# Changing an antibody Fv against a PemK/MazF family toxin

The target is a type II toxin-antitoxin system PemK/MazF family toxin from Halosimplex.

Target sequence: MSEHLRCEVVTHPAIFQSYNRPYVIVSQSANPDYPDQQIALGISTTNAQDSIPISADDWEVGQLSKQSYIVPRYPTVLSATNINHTVGALSQQVVDEAVEALSETIGYS

Starting Fv, numbered sequentially along each chain: VH: QVQLQQWGAGLLKPSETLSLTCGVYGESFSGYFWSWVRQPPGKRLEWIGEINDGGTTNYHPSLKSRVTISLDMSKNQFSLNLTSVTAADTAVYFCARHSDYYGDGSDPWGQGTLVTVSS VL: DIQMTQSPSFVSASVGDRVTITCRASQGIGYLLAWYQQKPGKAPKLVIYAADKLASGVPSRFSGSGSGTEFTLTISSLQPEDFATYYCQHDSNVSSFGQGTKLEIK

Modelled complex:
Amino acid sequence: MSEHLRCEVVTHPAIFQSYNRPYVIVSQSANPDYPDQQIALGISTTNAQDSIPISADDWEVGQLSKQSYIVPRYPTVLSATNINHTVGALSQQVVDEAVEALSETIGYS
Amino acid sequence: QVQLQQWGAGLLKPSETLSLTCGVYGESFSGYFWSWVRQPPGKRLEWIGEINDGGTTNYHPSLKSRVTISLDMSKNQFSLNLTSVTAADTAVYFCARHSDYYGDGSDPWGQGTLVTVSS
Amino acid sequence: DIQMTQSPSFVSASVGDRVTITCRASQGIGYLLAWYQQKPGKAPKLVIYAADKLASGVPSRFSGSGSGTEFTLTISSLQPEDFATYYCQHDSNVSSFGQGTKLEIK
Repeated sequence: MSEHLRCEVVTHPAIFQSYNRPYVIVSQSANPDYPDQQIALGISTTNAQDSIPISADDWEVGQLSKQSYIVPRYPTVLSATNINHTVGALSQQVVDEAVEALSETIGYS
Repeated sequence: QVQLQQWGAGLLKPSETLSLTCGVYGESFSGYFWSWVRQPPGKRLEWIGEINDGGTTNYHPSLKSRVTISLDMSKNQFSLNLTSVTAADTAVYFCARHSDYYGDGSDPWGQGTLVTVSS
Repeated sequence: DIQMTQSPSFVSASVGDRVTITCRASQGIGYLLAWYQQKPGKAPKLVIYAADKLASGVPSRFSGSGSGTEFTLTISSLQPEDFATYYCQHDSNVSSFGQGTKLEIK
């Protein structure tokens, strides 16, 4: 069904922008009402206070060209039809860390 | 279409500061790094450094002590300052837009500025 | 630091020839490699990005391949306008270029 799995890093248009940015997919499954949609967290080259640095050991496959950070406060919905290309995949461990940080940000305990 | 146009003084004496400016037309800075690259006559391209709109800078280690790259968001321009120049800094200097996150290379480039350091 | 080494440094070839230029990285760089064409007195022009993807407006006779440490740029049928110097580039936190390959048309 979905062509993209949890922990995959993909490029996708930024919200209201003409350029693509990387995102890591964090949802286990596609949206049942819109099967091409997945939940993802933004990735940035800016080291914000709550961001999670991506190290070389965090990549199962692939890489990004710059030192990058998962940004838990940038959750979004991606459409598979708008994905530009697949960059690679991160470890389950670093993705779980990012999801935990998102949970703390939105107040789940 | 994004276009880059660069300007600045092309003739310097040793110990002066090289100062070049690159104007970005048709797009904002967001989503990219903005780079300076130089090419000494007859030599390979040499990456100098880059900056993004979040203030992250990366500089080539051999130049880091002399280089400052800056953004002016209000004018949509970015600049290169290279202090204490010598004849070894004689080169054509280019500005370029570079991918922020993935290996998309640099596109577009400025037209180039020959900087000559003479006594 | 990752060193990029191109070979050959110089190619003399005829219109219609197939030309292959190689670039070797001192460490694995995945697919993070670009190829540029530069003509005398001009800025470099992006030809290939992400190892094998053709840049916008570049003729389909250009192709790239490779991953890890070894990469190639191929021109399948050389044209007069293809004479130039070609550079590979790796980028990460510190970017570097190969020394260039000068392609002359006989």

All structures and binding effects here are model predictions, not experimental findings.

## Trial 1: VH T to I at position 56; VL G to F at position 30

VH T56 grazes target T45 and T46, and VL G30 grazes target Q63. What happens when both become larger and hydrophobic?

Prediction: Predicted affinity falls, with no reliable pose. Greasy side chains may suit these polar loops poorly.

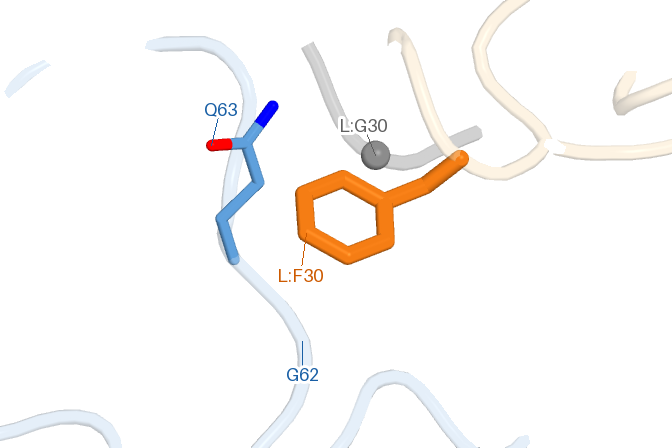
VL G to F at position 30 near target G62 and Q63, with the old side chain gray, the new orange and the target blue. Each close-up shows one of several predicted models, with close polar atoms joined by dashes; the text counts only contacts that most of the models share.

## Trial 2: VH G to Q at position 54; VL D to Y at position 91

VH G54 brushes target T46, and VL D91 brushes target S65 and K66. How do longer side chains fare?

Prediction: Predicted affinity holds about level, so the incumbent stays. VL Y91 packs against and hydrogen-bonds to target K66, but lost contacts with target T45 and Q67 may offset this.

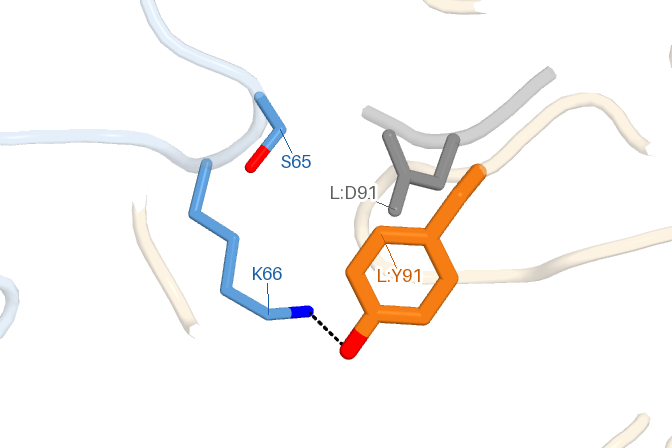
VL D to Y at position 91 beside target S65 and K66.

## Trial 3: VL Y to A at position 31; VL S to D at position 92

VL Y31 hydrogen-bonds to the backbone of target Q63, while the VL S92 backbone bonds to target K66. What follows from trimming one and charging the other?

Prediction: Predicted affinity falls sharply, and the pose is uncertain. Alanine cannot make tyrosine's side-chain bond, though the aspartate may also be responsible.

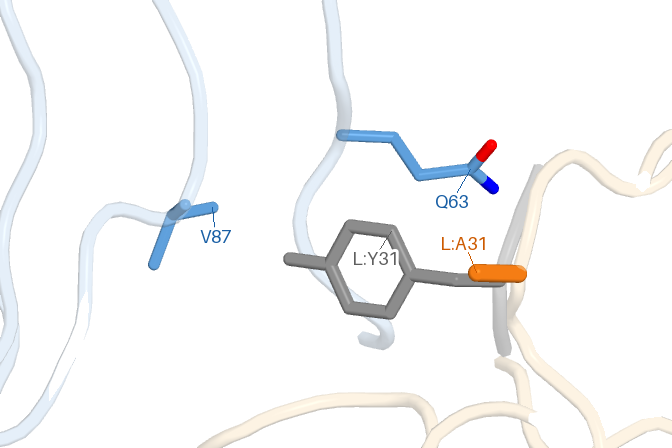
VL Y to A at position 31, overlaid on the earlier pose, near target Q63 and V87.

## Trial 4: VH F to L at position 33; VL N to I at position 93

VH F33 rests against target T45 and K66. VL N93 touches target Q67 and hydrogen-bonds to its backbone. Can aliphatic residues stand in?

Prediction: A large fall in predicted affinity comes with no trustworthy pose. Losing the flat ring, the bonding amide or both could explain it.

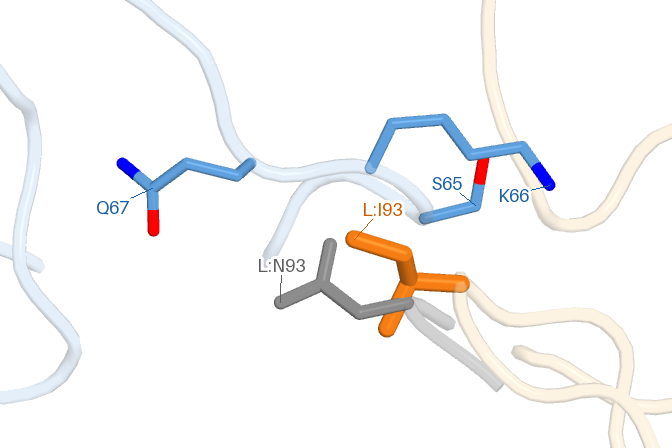
VL N to I at position 93, overlaid on the earlier pose, near target S65, K66 and Q67.

## Trial 5: VH F to L at position 33; VL N to W at position 93

The same VH ring, against target T45 and K66, becomes leucine. What if tryptophan replaces the VL amide at target Q67?

Prediction: Again predicted affinity falls steeply, without a dependable pose. The shared leucine is a suspect, but both trials also remove VL N93.

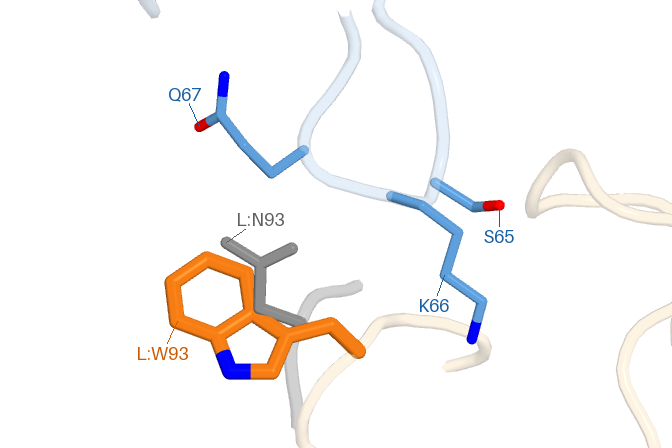
VL N to W at position 93, overlaid on the earlier pose, near target S65, K66 and Q67.

## Trial 6: VH Y to G at position 101; VL G to E at position 30

VH Y101 lies against target R21, P22, S44 and T45, with hydrogen bonds to R21 and S65. VL G30 skims target Q63. What does removing the ring while adding an acid do?

Prediction: Predicted affinity is essentially unchanged, and the incumbent stands. VH G101 makes no lasting contact and VL E30 only grazes the target. New VL packing at target N84 and H85 may compensate, but the contacts do not fully explain this tolerance.

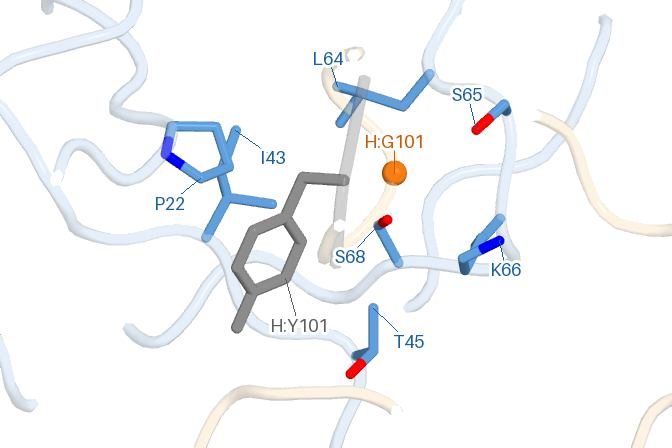
VH Y to G at position 101 among target P22, T45, L64, K66 and S68.

## Trial 7: VH F to Q at position 33; VH D to L at position 104

VH F33 meets target T45 and K66, while VH D104 has no lasting contact. What if the first turns polar and the second hydrophobic?

Prediction: Predicted affinity falls, leaving the pose unresolved. This fits a preference for a ring at VH 33, though that change is never tested alone.

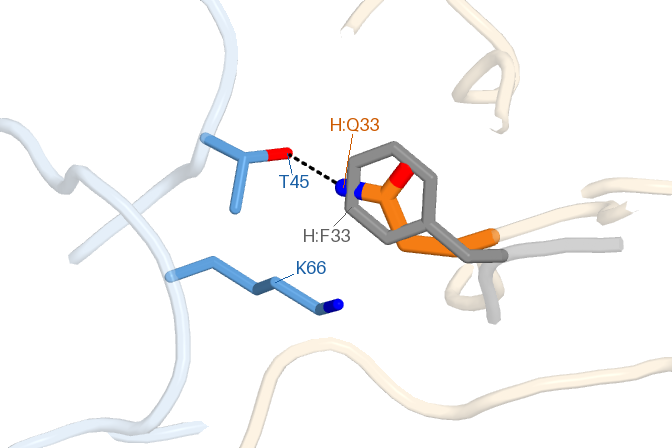
VH F to Q at position 33 beside target T45 and K66.

## Trial 8: VH S to A at position 99; VH Y to K at position 102

VH S99 grazes target K66. VH Y102 leans on target T11 and H85, and its backbone bonds to target S65. How does CDR-H3 take these changes?

Prediction: The fall in predicted affinity is large, and no convincing pose emerges. Flexible, charged lysine may replace the ring's packing poorly, or the loop may need its serine.

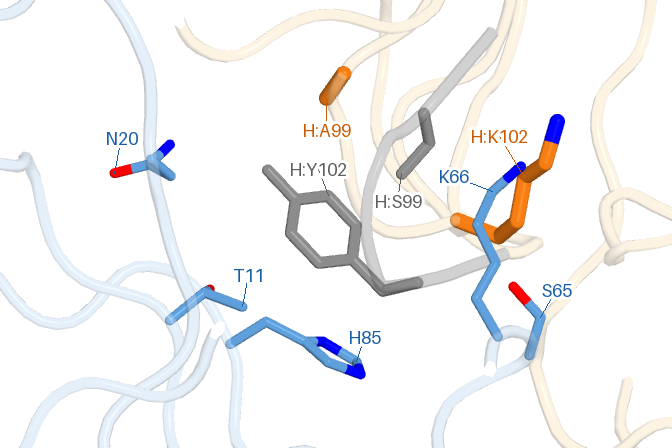
VH Y to K at position 102 and S to A at position 99, near target T11, S65, K66 and H85.

## Trial 9: VH S to D at position 30; VL L to Y at position 32

VH S30 touches target Y19, and VL L32 lies against target Q63 and S65. What do an acid and a tyrosine bring?

Prediction: Predicted affinity rises, and both changes enter the incumbent. VH D30 still touches target Y19. VL Y32 covers target Q63 through S65 and bonds to the Q63 backbone, which VL Y31 releases. VL D91 gains a salt bridge to target K66. A broad ring with a hydroxyl plausibly suits this exposed loop.

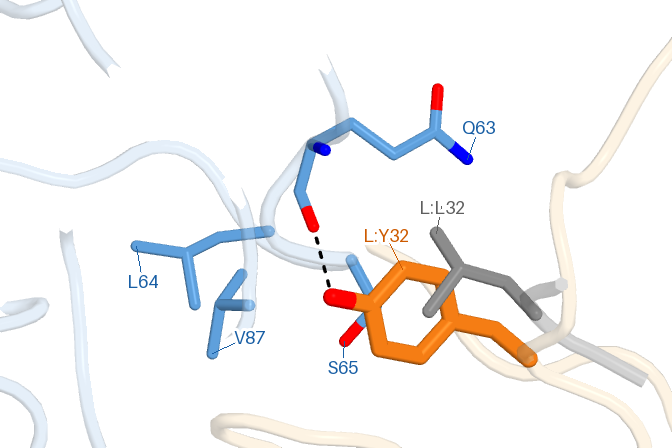
VL L to Y at position 32 against target Q63, L64 and S65.

## Trial 10: VH E to N at position 50; VH D to E at position 100

VH E50 forms a salt bridge with target K66, and VH D100 now only brushes target S65 and K66. What if one acid is neutralized and the other lengthened?

Prediction: Predicted affinity falls heavily, with the pose in doubt. Short, neutral asparagine cannot form the salt bridge, a likely cost, although the longer acid may contribute.

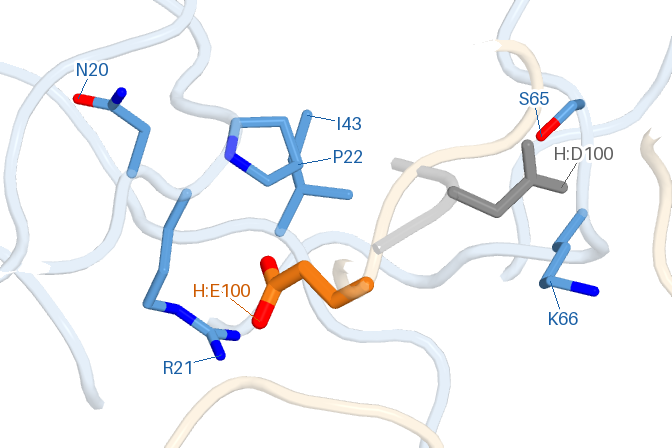
VH D to E at position 100, overlaid on the earlier pose, near target R21, S65 and K66.

## Trial 11: VH G to L at position 103; VL G to H at position 30; VL Y to K at position 31

VH G103 has no stable contact, VL G30 grazes target Q63, and VL Y31 now just skims target V87. What comes of changing all three?

Prediction: Predicted affinity rises, making this the incumbent. VH L103 settles against target T11, N20 and R21. VL H30 meets target G62 and Q63, hydrogen-bonding to the latter, while VL K31 makes no lasting contact. Filling the space beside two glycines probably adds useful packing.

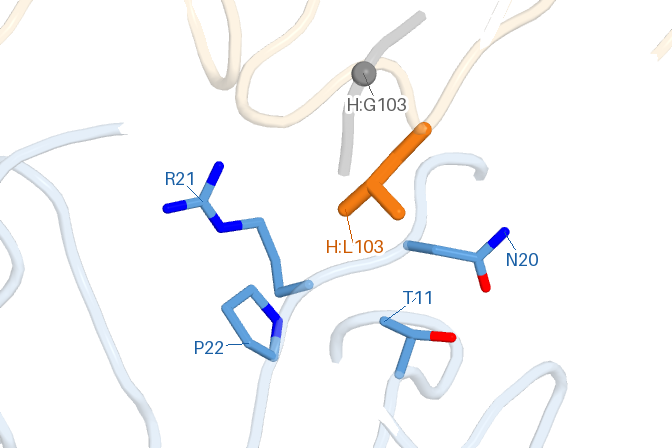
VH G to L at position 103 near target T11, N20 and R21, with the old binder overlaid on the new pose.

## Trial 12: VH N to H at position 52; VH G to A at position 54; VH T to V at position 56

VH N52 hydrogen-bonds to target T45 and T46, VH G54 brushes T46, and VH T56 bonds to the T45 backbone. How does this reworked CDR-H2 perform?

Prediction: Predicted affinity falls a long way, and no pose is secure. Valine lacks threonine's hydroxyl and histidine has different geometry from asparagine, so the hydrogen-bond network probably suffers.

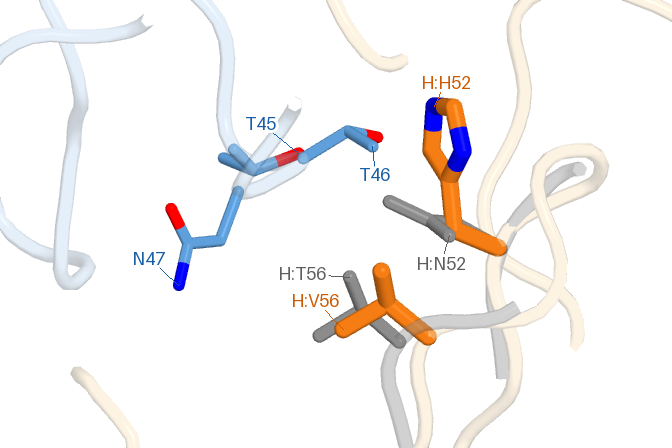
VH N to H at position 52 and T to V at position 56, overlaid on the earlier pose, near target T45 and T46.

## Trial 13: VH F to Y at position 33; VH L to Q at position 103; VL H to G at position 30

VH F33 contacts target T45 and K66; VH L103, target T11, N20 and R21; and VL H30, target G62 and Q63. What is the net effect?

Prediction: Predicted affinity falls. VH Y33 keeps its packing and adds a bond to target T45, but VH T56 loses its own. VH Q103 disengages and VL G30 barely reaches the target, suggesting that the leucine, histidine or both were contributing.

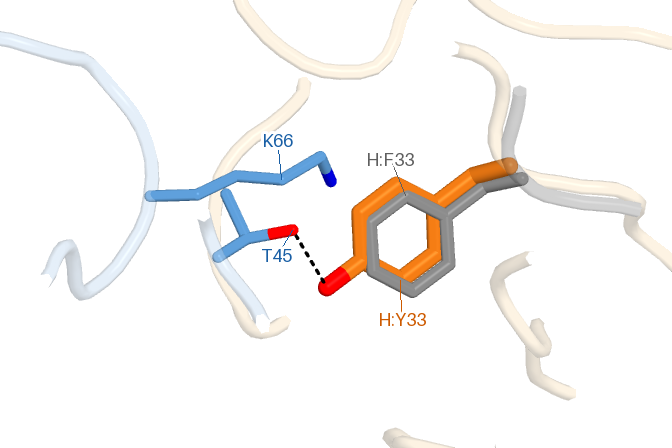
VH F to Y at position 33 beside target T45 and K66.

## Trial 14: VH D to G at position 107; VL S to G at position 92

VH D107 makes no stable contact, and VL S92 bonds to target K66 through its backbone. What do two glycines do?

Prediction: Predicted affinity rises sharply, and the incumbent takes both. VL G92 keeps the backbone bond, and VH G107 remains out of contact. Elsewhere, VH Y32 and D104 reach target Y19, D104 bonds to the target N20 backbone, and VH D100 loses a bond to target T45. The glycines may let the loops settle differently.

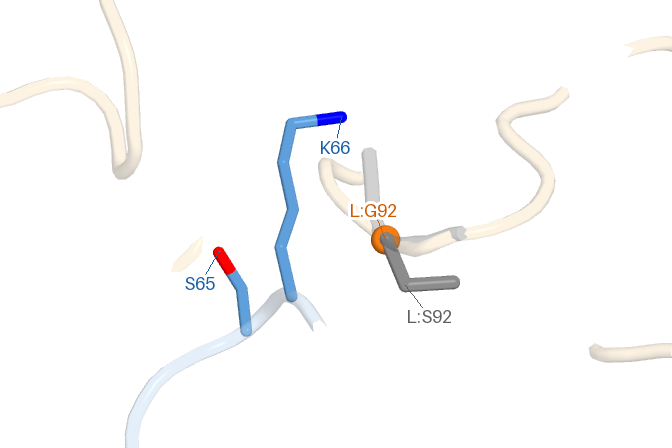
VL S to G at position 92 beside target S65 and K66.

## Trial 15: VH N to T at position 52; VH N to Q at position 58

VH N52 bonds to target T45 and T46, whereas VH N58 has no lasting contact. Are other polar residues equivalent?

Prediction: Predicted affinity falls steeply. Neither replacement holds the target, and VH T56 loses its bond to target T45. Threonine probably lacks the reach and bonding geometry of the amide at VH 52.

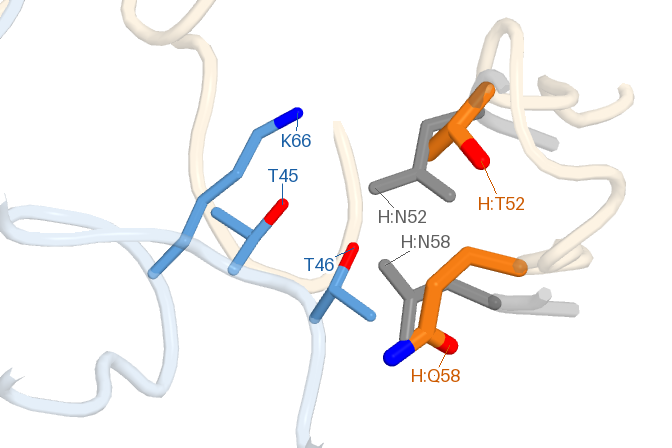
VH N to T at position 52 and N to Q at position 58, near target T45, T46 and K66.

## Trial 16: VL H to Q at position 30; VL G to W at position 92

VL H30 packs against and bonds to target Q63, and the VL G92 backbone bonds to target K66. How do an amide and a large ring compare?

Prediction: The result is a large fall in predicted affinity. VL Q30 bonds to the target Q63 backbone instead. VL W92 touches target S65 but loses the K66 bond, and VL D91 rearranges its contacts. Bulk may displace CDR-L3.

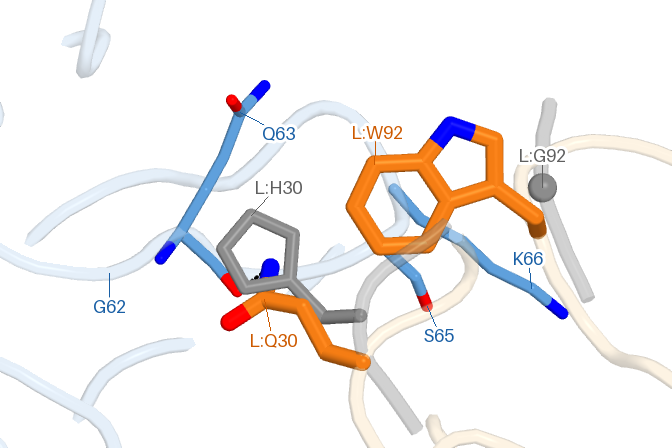
VL H to Q at position 30 and G to W at position 92, near target Q63, S65 and K66.

## Trial 17: VL H to D at position 30; VL Y to G at position 32; VL K to N at position 53

VL H30 bonds to target Q63, VL Y32 spans target Q63 through S65, and VL K53 grazes target H85. What happens with smaller residues?

Prediction: Predicted affinity falls far below the incumbent's. VL D30 only skims the target, VL G32 and N53 make no lasting contact, and VH Y101 leaves target L64 and K66. Removing both rings probably leaves this loop poorly supported.

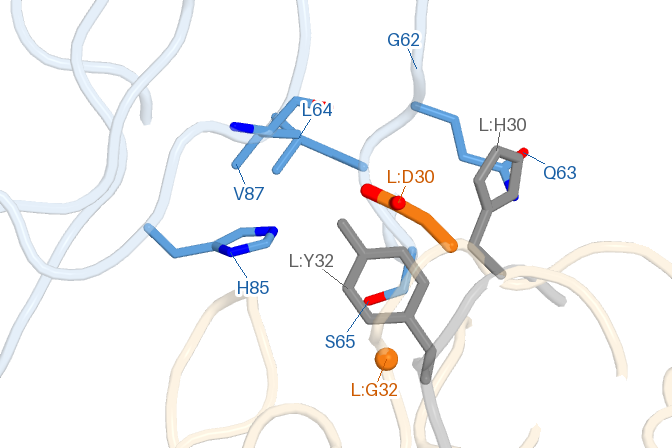
VL Y to G at position 32 and H to D at position 30, near target Q63, L64 and S65.

## Trial 18: VH D to F at position 30; VL D to E at position 91

VH D30 rests on target Y19. VL D91 now bonds to target S65 and forms a salt bridge with K66. What do a ring and a longer acid do?

Prediction: Here predicted affinity falls sharply. VH F30 merely brushes target Y19, and VL E91 loses both polar links. Charge alone seems insufficient at VL 91, though the VH change may share responsibility.

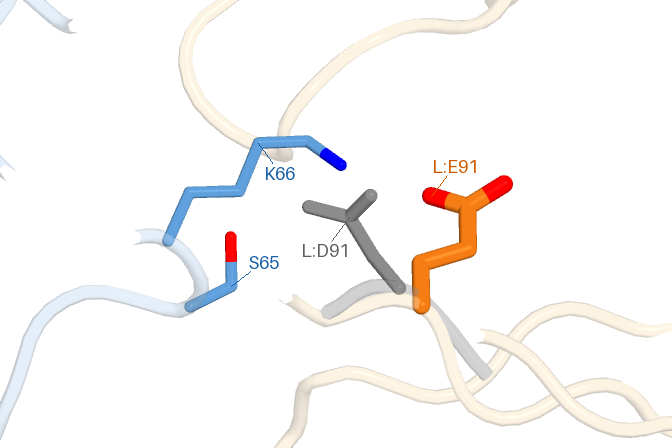
VL D to E at position 91 beside target S65 and K66.

## The best design

The incumbent from trial 14 is best overall, with predicted affinity far above the start and a confidently modelled interface. It carries VH D30, L103 and G107, and VL H30, K31, Y32 and G92.

Final sequence: VH: QVQLQQWGAGLLKPSETLSLTCGVYGESFDGYFWSWVRQPPGKRLEWIGEINDGGTTNYHPSLKSRVTISLDMSKNQFSLNLTSVTAADTAVYFCARHSDYYLDGSGPWGQGTLVTVSS VL: DIQMTQSPSFVSASVGDRVTITCRASQGIHKYLAWYQQKPGKAPKLVIYAADKLASGVPSRFSGSGSGTEFTLTISSLQPEDFATYYCQHDGNVSSFGQGTKLEIK

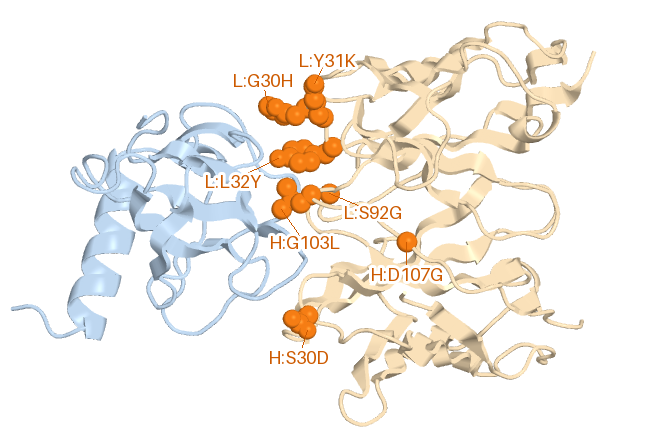
The final complex, with the target pale blue, the binder pale orange and side chains that differ from the start as orange spheres.

## What this target wants

Because changes come in groups, these preferences are inferences. Around target K66, the predictions favor acids at VH 50 and VL 91, specifically aspartate at the latter, an aromatic ring at VH 33, glycine at VL 92, and asparagine at VL 93 for the neighboring target Q67 backbone.

Along target Q63 through S65, they favor rings that can hydrogen-bond: VL H30 and Y32. Target T45 and T46 suit the small polar side chains of VH N52 and T56. Hydrophobic VH L103 covers target T11, N20 and R21, while VH D30, Y32 and D104 gather at target Y19. VH G107 may help indirectly. VH Y101 contacts the target widely, yet its removal is tolerated in one early pairing.

The predictions argue against bulk at VL 92, losing the rings at VH 33, VH 102 or VL 32, and replacing hydrogen-bonding side chains with hydrophobic ones. Even conservative swaps warrant caution where a bond depends on exact reach.